# Side-chain changes in a nanobody against a putative endonuclease

The target was a putative restriction endonuclease domain-containing protein from Cyanobacteriota.

Target sequence: MPGGTATHSAIAINISVFLGFLLRDRDFRLYNSDLRLWIPEYNCGTYTDLMIVNHEPEFNGDRKDEILNPLFIVEVLSPATEADDRGDKFRKYRSLPSFCE

Starting nanobody, numbered sequentially rather than by an antibody scheme: QLQLVESGGGLVQAGGSLRLSCTASGRSNVMGWFRQGPGKEREFVALILVIGDGTYYADSVKGRFTISRDNAKNTLYLQMNSLKSEDTAVYYCAAGRIFSLRPELYSYWGKGTRVTVSS

Computed backbone of the complex, before any changes:
Amino acid sequence: MPGGTATHSAIAINISVFLGFLLRDRDFRLYNSDLRLWIPEYNCGTYTDLMIVNHEPEFNGDRKDEILNPLFIVEVLSPATEADDRGDKFRKYRSLPSFCE
Amino acid sequence: QLQLVESGGGLVQAGGSLRLSCTASGRSNVMGWFRQGPGKEREFVALILVIGDGTYYADSVKGRFTISRDNAKNTLYLQMNSLKSEDTAVYYCAAGRIFSLRPELYSYWGKGTRVTVSS
Repeated sequence: MPGGTATHSAIAINISVFLGFLLRDRDFRLYNSDLRLWIPEYNCGTYTDLMIVNHEPEFNGDRKDEILNPLFIVEVLSPATEADDRGDKFRKYRSLPSFCE
Repeated sequence: QLQLVESGGGLVQAGGSLRLSCTASGRSNVMGWFRQGPGKEREFVALILVIGDGTYYADSVKGRFTISRDNAKNTLYLQMNSLKSEDTAVYYCAAGRIFSLRPELYSYWGKGTRVTVSS
């Protein structure tokens, strides 16, 4: 994962706190960038800044570090510097049944 | 093919108020407002999330601007109060499926509406 500035890191924390508080009374789970997203249609894994899952994560096979079912995705610290990554990732995310439009 | 049409921009005195509207042809996970001042890069103003109906504001507008949405009309609003000369910009409605403060991650944009705040 690319390193960010202190400012970008602080923004990611602020957004995590914001979403955690916003969703505190809902049956959602939030995961940071340590958890991989598996995208079966493209046979690939990727990382996001945060993912929100409705109820429970669905893991890819026996792995506990790779999930299939994000409802909501946050990309705060990446891709201004990875322009070709933005379009490709979005296309792949749309293939997931759980991904909120 | 989400279409976004802004309205409500104009000339206003400092301390005044304006309300911007953005009519959308559909829904998106994240919708909101960015702005581009003279000689500046486009910057985040306010976002509204489909999840939890959450609202998130840039520090420079917090307490002065309010974003809201009328789901029946597919219309996004930005109520701007206590306007300052620094708020002079073209305001853009944007929509995307990924929550980000960076304009580069938003796929759908309106043409913009100009707000000029005179001192």

All structures and outcomes here were predicted by a model, and none was tested in an experiment.

## 1. S28L and G52S

The first mutant combined S28L, in the binder's first binding loop (CDR1), with G52S, in its second (CDR2). S28 had no consistent contact with the target, and G52 only grazed target L22 and R26. Carrying both changes, the binder was predicted to attach far less firmly than the start, which remained the running best. The mutant could not be placed reliably on the target, and neither change could be blamed alone.

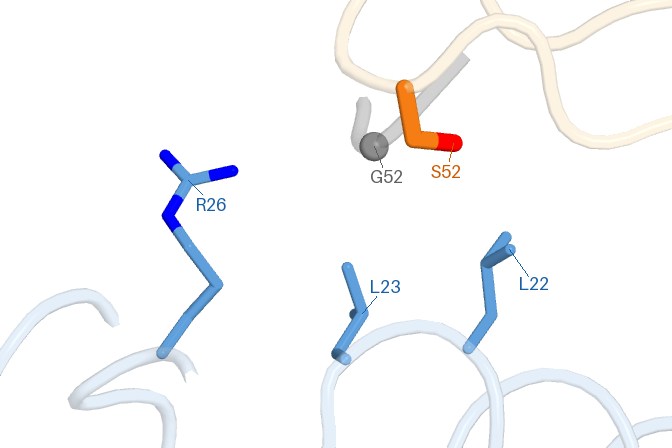
G52S is shown with the old residue in gray, the new one in orange, and target L22, L23 and R26 in blue. Dashes in these pictures mark polar contacts in a single prediction; the text goes by what most predictions agree on, which may be fewer bonds.

## 2. L105D

L105D replaced a leucine in the binder's third loop (CDR3) that rested against target E75 and R86. The modelled complex held together far less tightly than the running best, with no dependable arrangement. Aspartate probably cost nonpolar contact while bringing a negative charge near target E75.

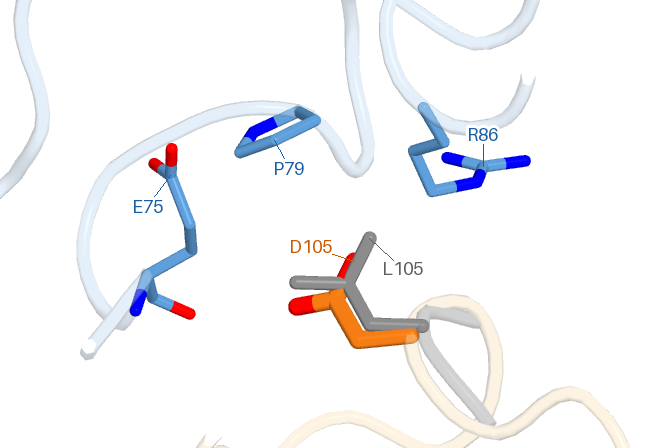
L105D is overlaid on the earlier design's pose, beside target E75, P79 and R86.

## 3. I51M and L105E

This mutant paired I51M with L105E. Binder I51 sat among target L23, F28 and F72, while L105 met target E75 and R86. Predicted affinity decreased sharply relative to the running best, and no trustworthy complex emerged. Flexible methionine may have fitted the hydrophobic patch poorly, or glutamate may have repelled target E75; the effects were not separated.

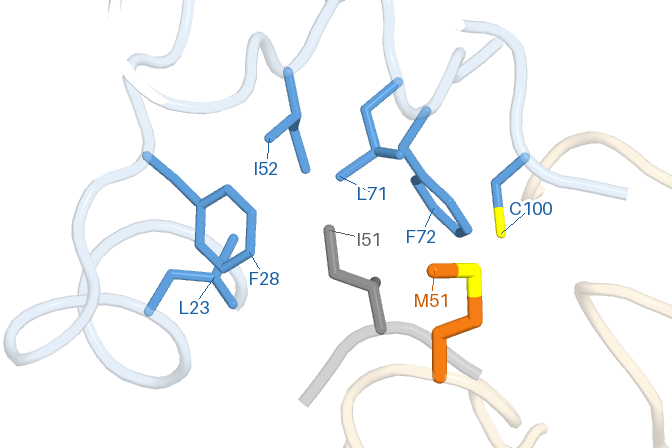
I51M is overlaid on the earlier design's pose, among target residues including L23, F28 and F72.

## 4. G52V

G52V added a branched side chain where the binder's glycine had only brushed target L22 and R26. For this mutant, predicted affinity held about steady, and the change was not kept. V52 reached target L23, F28 and F72 and made a backbone hydrogen bond to target R26. However, binder I51 lost target L23, so the valine may partly have taken over its neighbor's job.

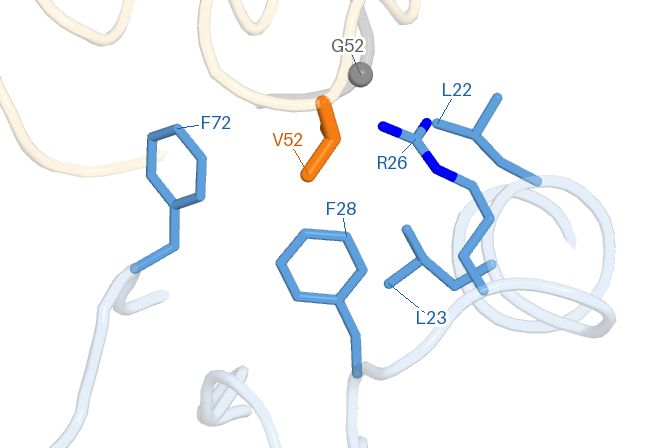
G52V is shown with target L22, L23, R26, F28 and F72.

## 5. Y56L

Y56L removed a binder ring that lay against I15 and F18 on a target helix. With leucine there, the binder was expected to attach far less firmly. Its placement became uncertain. Leucine is hydrophobic too, so the loss suggested that this surface needed the reach or flat face of an aromatic ring.

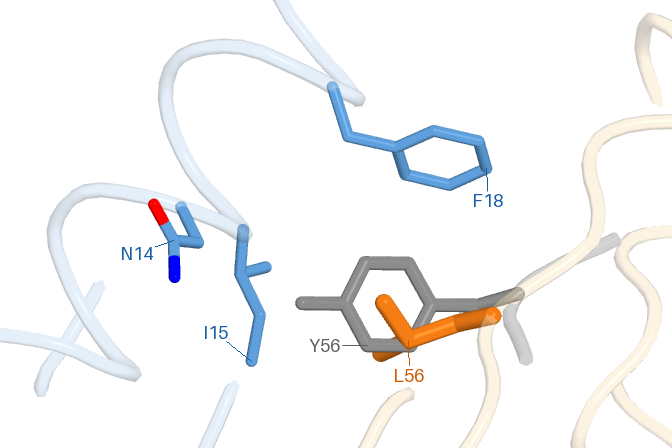
Y56L is shown with target N14, I15 and F18.

## 6. G52M

G52M put a long, flexible side chain on the binder where glycine skimmed target L22 and R26. The computed complex was about as tight as the running best, so glycine stayed. M52 contacted target L23, I52 and F72, with a backbone hydrogen bond to target R26, but binder I51 lost target L23 and F72. New contacts apparently bought little when they displaced existing ones.

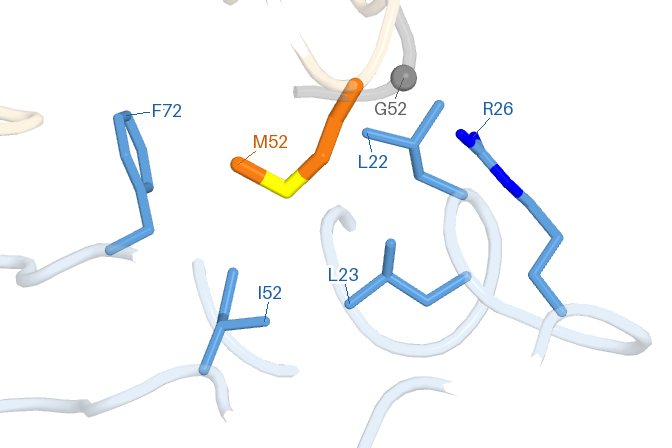
G52M is shown with target L22, L23, R26, I52 and F72.

## 7. E104D

E104D shortened an acidic CDR3 side chain that leaned on target R86. Predicted affinity roughly matched the running best, which was still the starting design. D104 made only glancing contact with target S78. The charge was preserved, and glutamate's extra reach seemed to have contributed little.

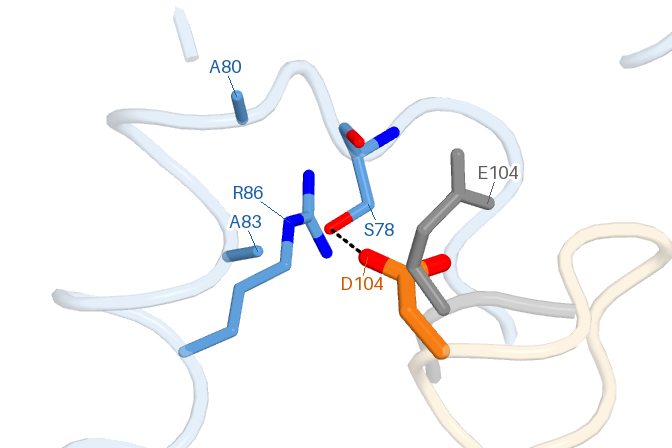
E104D is shown with target S78, A80, A83 and R86.

## 8. I51T

I51T changed the binder isoleucine nestled among target L23, F28 and F72. Predicted affinity declined steeply, and the model found no convincing way to seat the binder. Threonine keeps isoleucine's branching but is smaller and carries a hydroxyl, probably a poor match for three nonpolar partners.

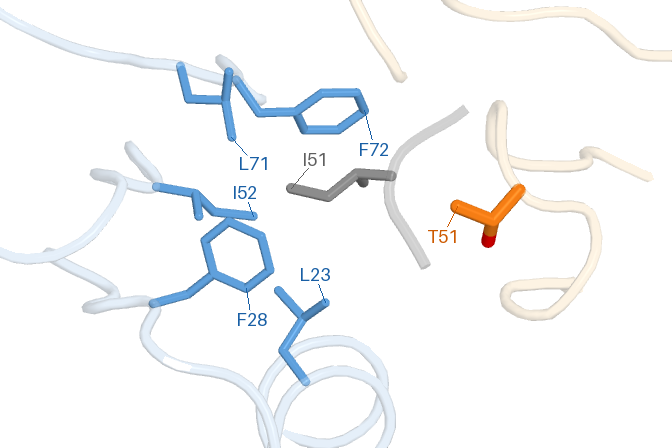
I51T is overlaid on the earlier design's pose, with target L23, F28, I52, L71 and F72.

## 9. L101W

L101W enlarged a CDR3 residue that only just reached target I11. Carrying tryptophan, the binder was predicted to attach much less firmly. No reliable structure showed why, though the large ring may have lacked room. A lightly contacting residue does not necessarily have free space around it.

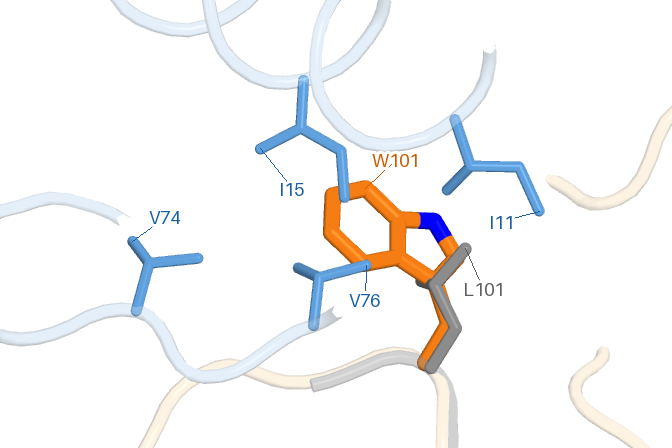
L101W is overlaid on the earlier design's pose, with target I11, I15, V74 and V76.

## 10. R97Y

R97Y replaced a CDR3 arginine that lay against target F99. The modelled complex bound more tightly than the running best, and the change was carried forward. Y97 kept the contact with target F99 and added target F90 and E101. An aromatic ring probably suited the two phenylalanines better than a flexible, charged chain had.

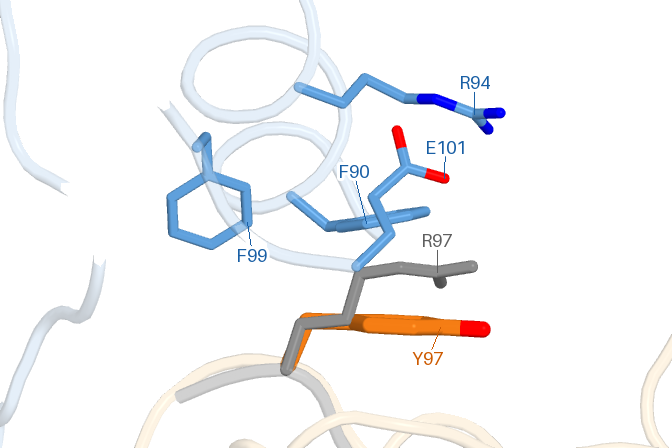
R97Y is shown with target F90, R94, F99 and E101.

## 11. E104D and L105Y

E104D and L105Y were made together. In the running best, binder E104 now had no persistent target contact, and L105 rested on target E75. Predicted affinity increased, and both changes were kept.

D104 touched target A80 and hydrogen-bonded to its backbone. Y105 spread across target E75, S78, P79 and A80, with hydrogen bonds to the target's S78 backbone and K89. Tyrosine's ring and hydroxyl plausibly suited this partly polar loop. E104D alone had been neutral in the starting design, which pointed toward the tyrosine, although the two could have cooperated.

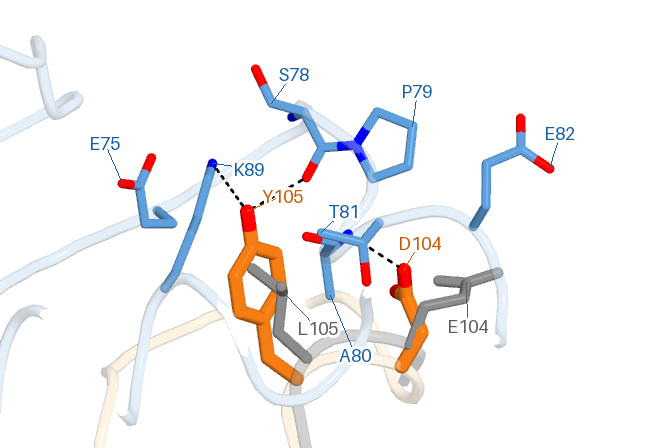
L105Y and E104D are shown with target residues including E75, S78, P79, A80 and K89.

## 12. D104K

D104K reversed the charge of the binder residue that touched target A80 and bonded to its backbone. For this mutant, computed affinity fell far below the running best, and the complex was poorly defined. Lysine's side chain cannot accept a hydrogen bond as aspartate's can, and nearby target R86 may have repelled it.

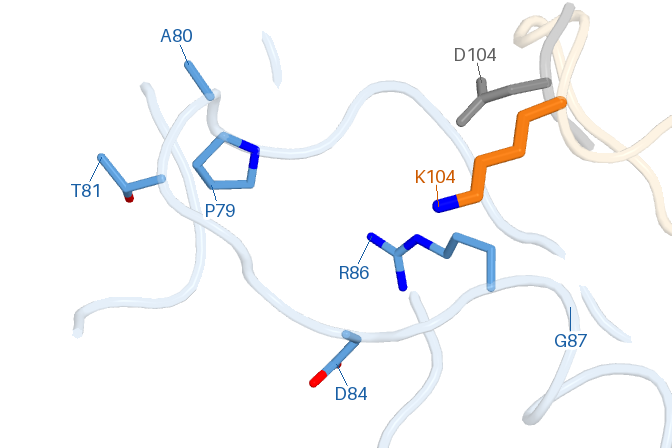
D104K is shown with target residues including A80, D84 and R86.

## 13. T55Y

T55Y enlarged a CDR2 residue that made only faint contact with target F18. The binder was expected to attach with about equal firmness, and the change was set aside. Y55 still hardly reached target F18, suggesting that the ring added little to the interface. Elsewhere, binder L101 gained a backbone hydrogen bond with target V76, without evident benefit.

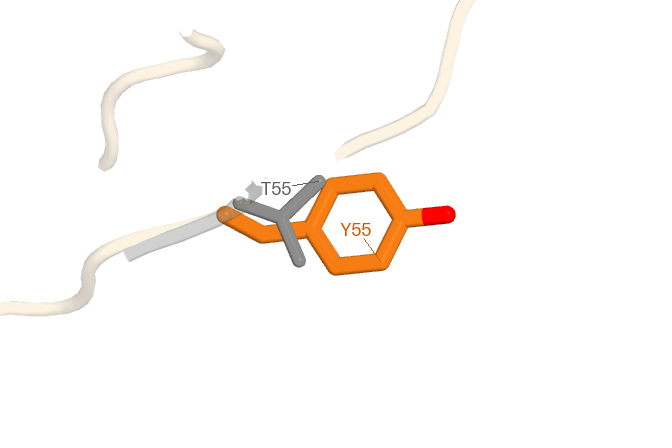
T55Y is shown with no target residue close enough to be drawn.

## 14. L101F and D104S

This mutant combined L101F and D104S. Binder L101 lightly touched target I11, I15, E75 and V76, while D104 bonded to the backbone of target A80. The complex was predicted to be far less tight than the running best, and its geometry was unreliable. Crowding by phenylalanine, loss of the acidic group, or both could have been responsible.

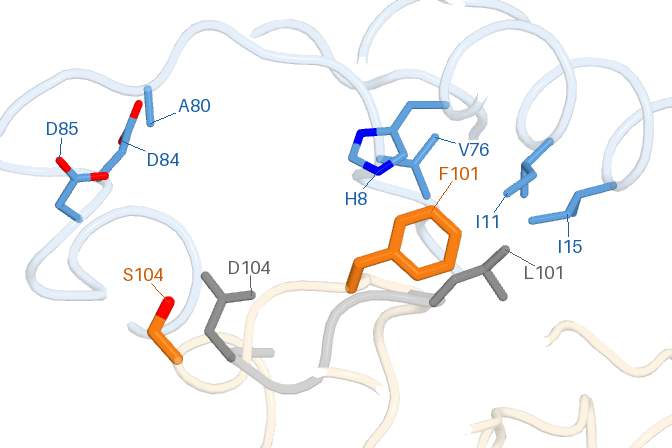
L101F and D104S are shown with target residues including I11, I15, V76 and A80.

## 15. V30Y

V30Y replaced a compact CDR1 side chain that sat against F72 on a target strand. Modelled affinity decreased greatly relative to the running best, leaving no credible placement. Tyrosine was probably too bulky for the space that valine filled, even with an aromatic partner at hand.

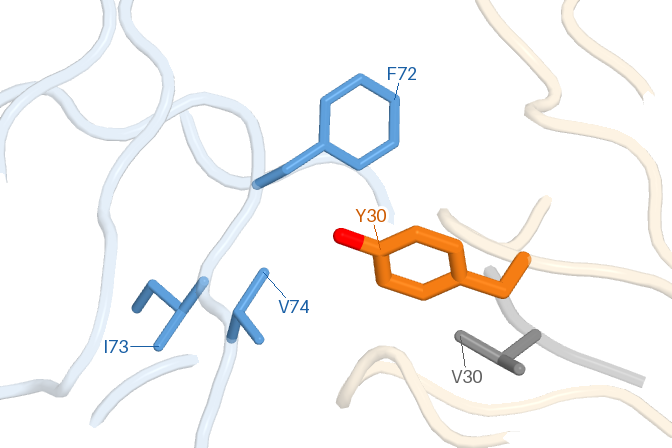
V30Y is shown with target F72, I73 and V74.

## 16. G52M and L101A

G52M was paired with L101A. Binder G52 grazed target L22, L23 and R26, and L101 grazed target I11, I15, E75 and V76. Predicted affinity declined severely, and new contacts could not be assigned with confidence. Because G52M alone had been neutral in the starting design, suspicion fell on alanine, which may have left too little side chain to support the loop against the target.

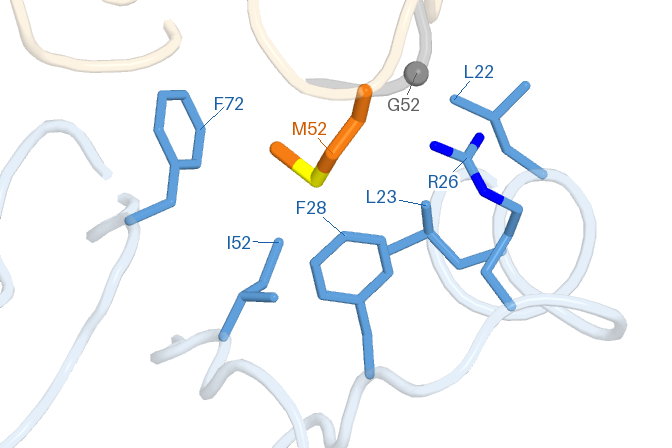
G52M is shown with target residues including L23, R26, F28 and F72.

## 17. Y105V

Y105V removed the binder ring that covered target E75, S78, P79 and A80 and hydrogen-bonded to target S78 and K89. Carrying valine, the binder was predicted to attach less firmly, so tyrosine stayed. V105 scarcely reached target E75. Binder R102 also lost target P79, and D104 lost its contact and hydrogen bond with target A80. The tyrosine therefore seemed to help hold its neighbors against the target loop.

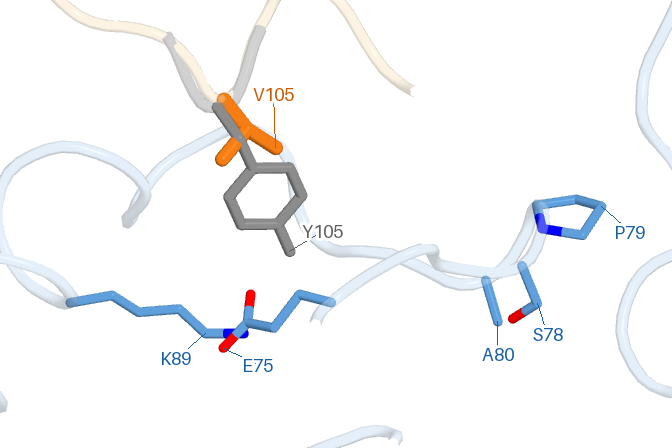
Y105V is shown with target E75, S78, P79, A80 and K89.

## 18. R102S

R102S shortened a CDR3 residue that lay along target V76, L77 and P79 and hydrogen-bonded to the L77 backbone. The computed complex bound more tightly than the running best, and the change was carried forward.

S102 touched target L77 and S78, and its neighbors rearranged. Binder L101 settled against target I11 and formed a backbone-to-backbone hydrogen bond with target V76. Binder D104 gave up target A80 for a hydrogen bond to target S78, while Y105 lost its bond to that residue's backbone. The small serine may have let CDR3 fit the target backbone more closely, outweighing the lost contacts.

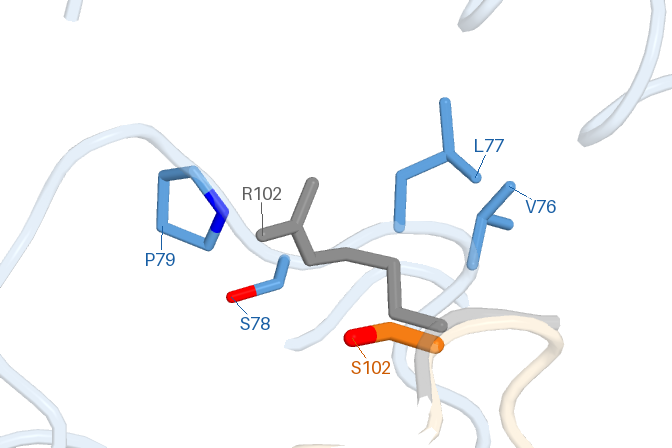
R102S is shown with target V76, L77, S78 and P79.

## 19. G52N

G52N introduced an amide where the binder's glycine brushed target L22, L23 and R26. Predicted affinity dropped far below the running best, and the change was not kept. No dependable complex was obtained. Since valine and methionine had each been tolerated alone, polarity beside a hydrophobic patch was a likelier cause than size. The mutant containing G52S was consistent with that reading.

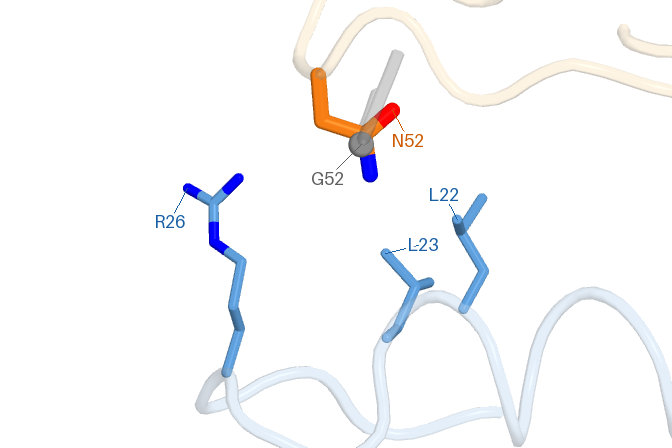
G52N is shown with target L22, L23 and R26.

## The overall best design

The best design was mutant 18, carrying R97Y, R102S, E104D and L105Y. It was predicted to bind far better than the start, with moderate confidence in the modelled interface.

Final sequence: QLQLVESGGGLVQAGGSLRLSCTASGRSNVMGWFRQGPGKEREFVALILVIGDGTYYADSVKGRFTISRDNAKNTLYLQMNSLKSEDTAVYYCAAGYIFSLSPDYYSYWGKGTRVTVSS

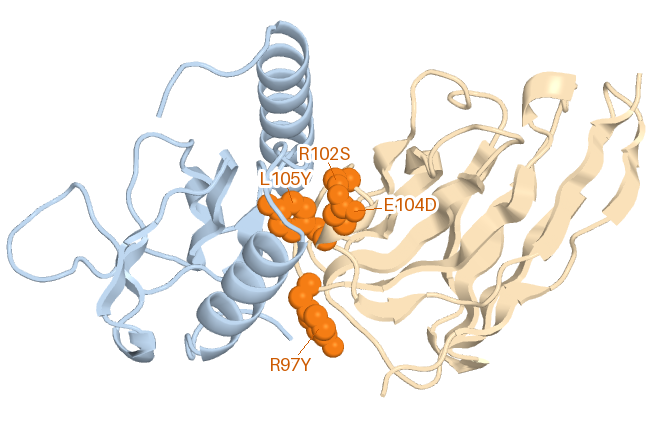
The whole final complex is shown with the target in pale blue, the binder in pale orange, and side chains that differ from the start as orange spheres.

## What the predictions favored

The predictions favored a CDR3 running closely along the target backbone. Binder F99, S100 and L101 hydrogen-bonded to the backbone at target I73, E75 and V76. Binder F99 also contacted target I15, F18, F72 and V74, while I98 met target I73, E75, F90 and Y93. Binder positions 98 to 100 were never varied, so their importance was inferred from structure alone.

Around that stretch, the favored binder had an aromatic residue at 97 facing target F90 and F99, a medium-sized leucine at 101, and a small serine at 102. It had an acid at 104, which in the final model formed a salt bridge with target R86, and tyrosine at 105 against target E75 and R86. In the other loops, the predictions favored compact valine at 30, isoleucine at 51 in the hydrophobic patch, and tyrosine at 56 against the target helix. Glycine sufficed at 52, where nonpolar replacements traded contacts without gain.

The predictions argued against polar residues at binder positions 51 and 52, bulky rings at 30 and 101, loss of the ring at 56, positive charge at 104, and an acid or valine at 105. Shrinking 101 to alanine also looked unfavorable, although it was tried only alongside another change.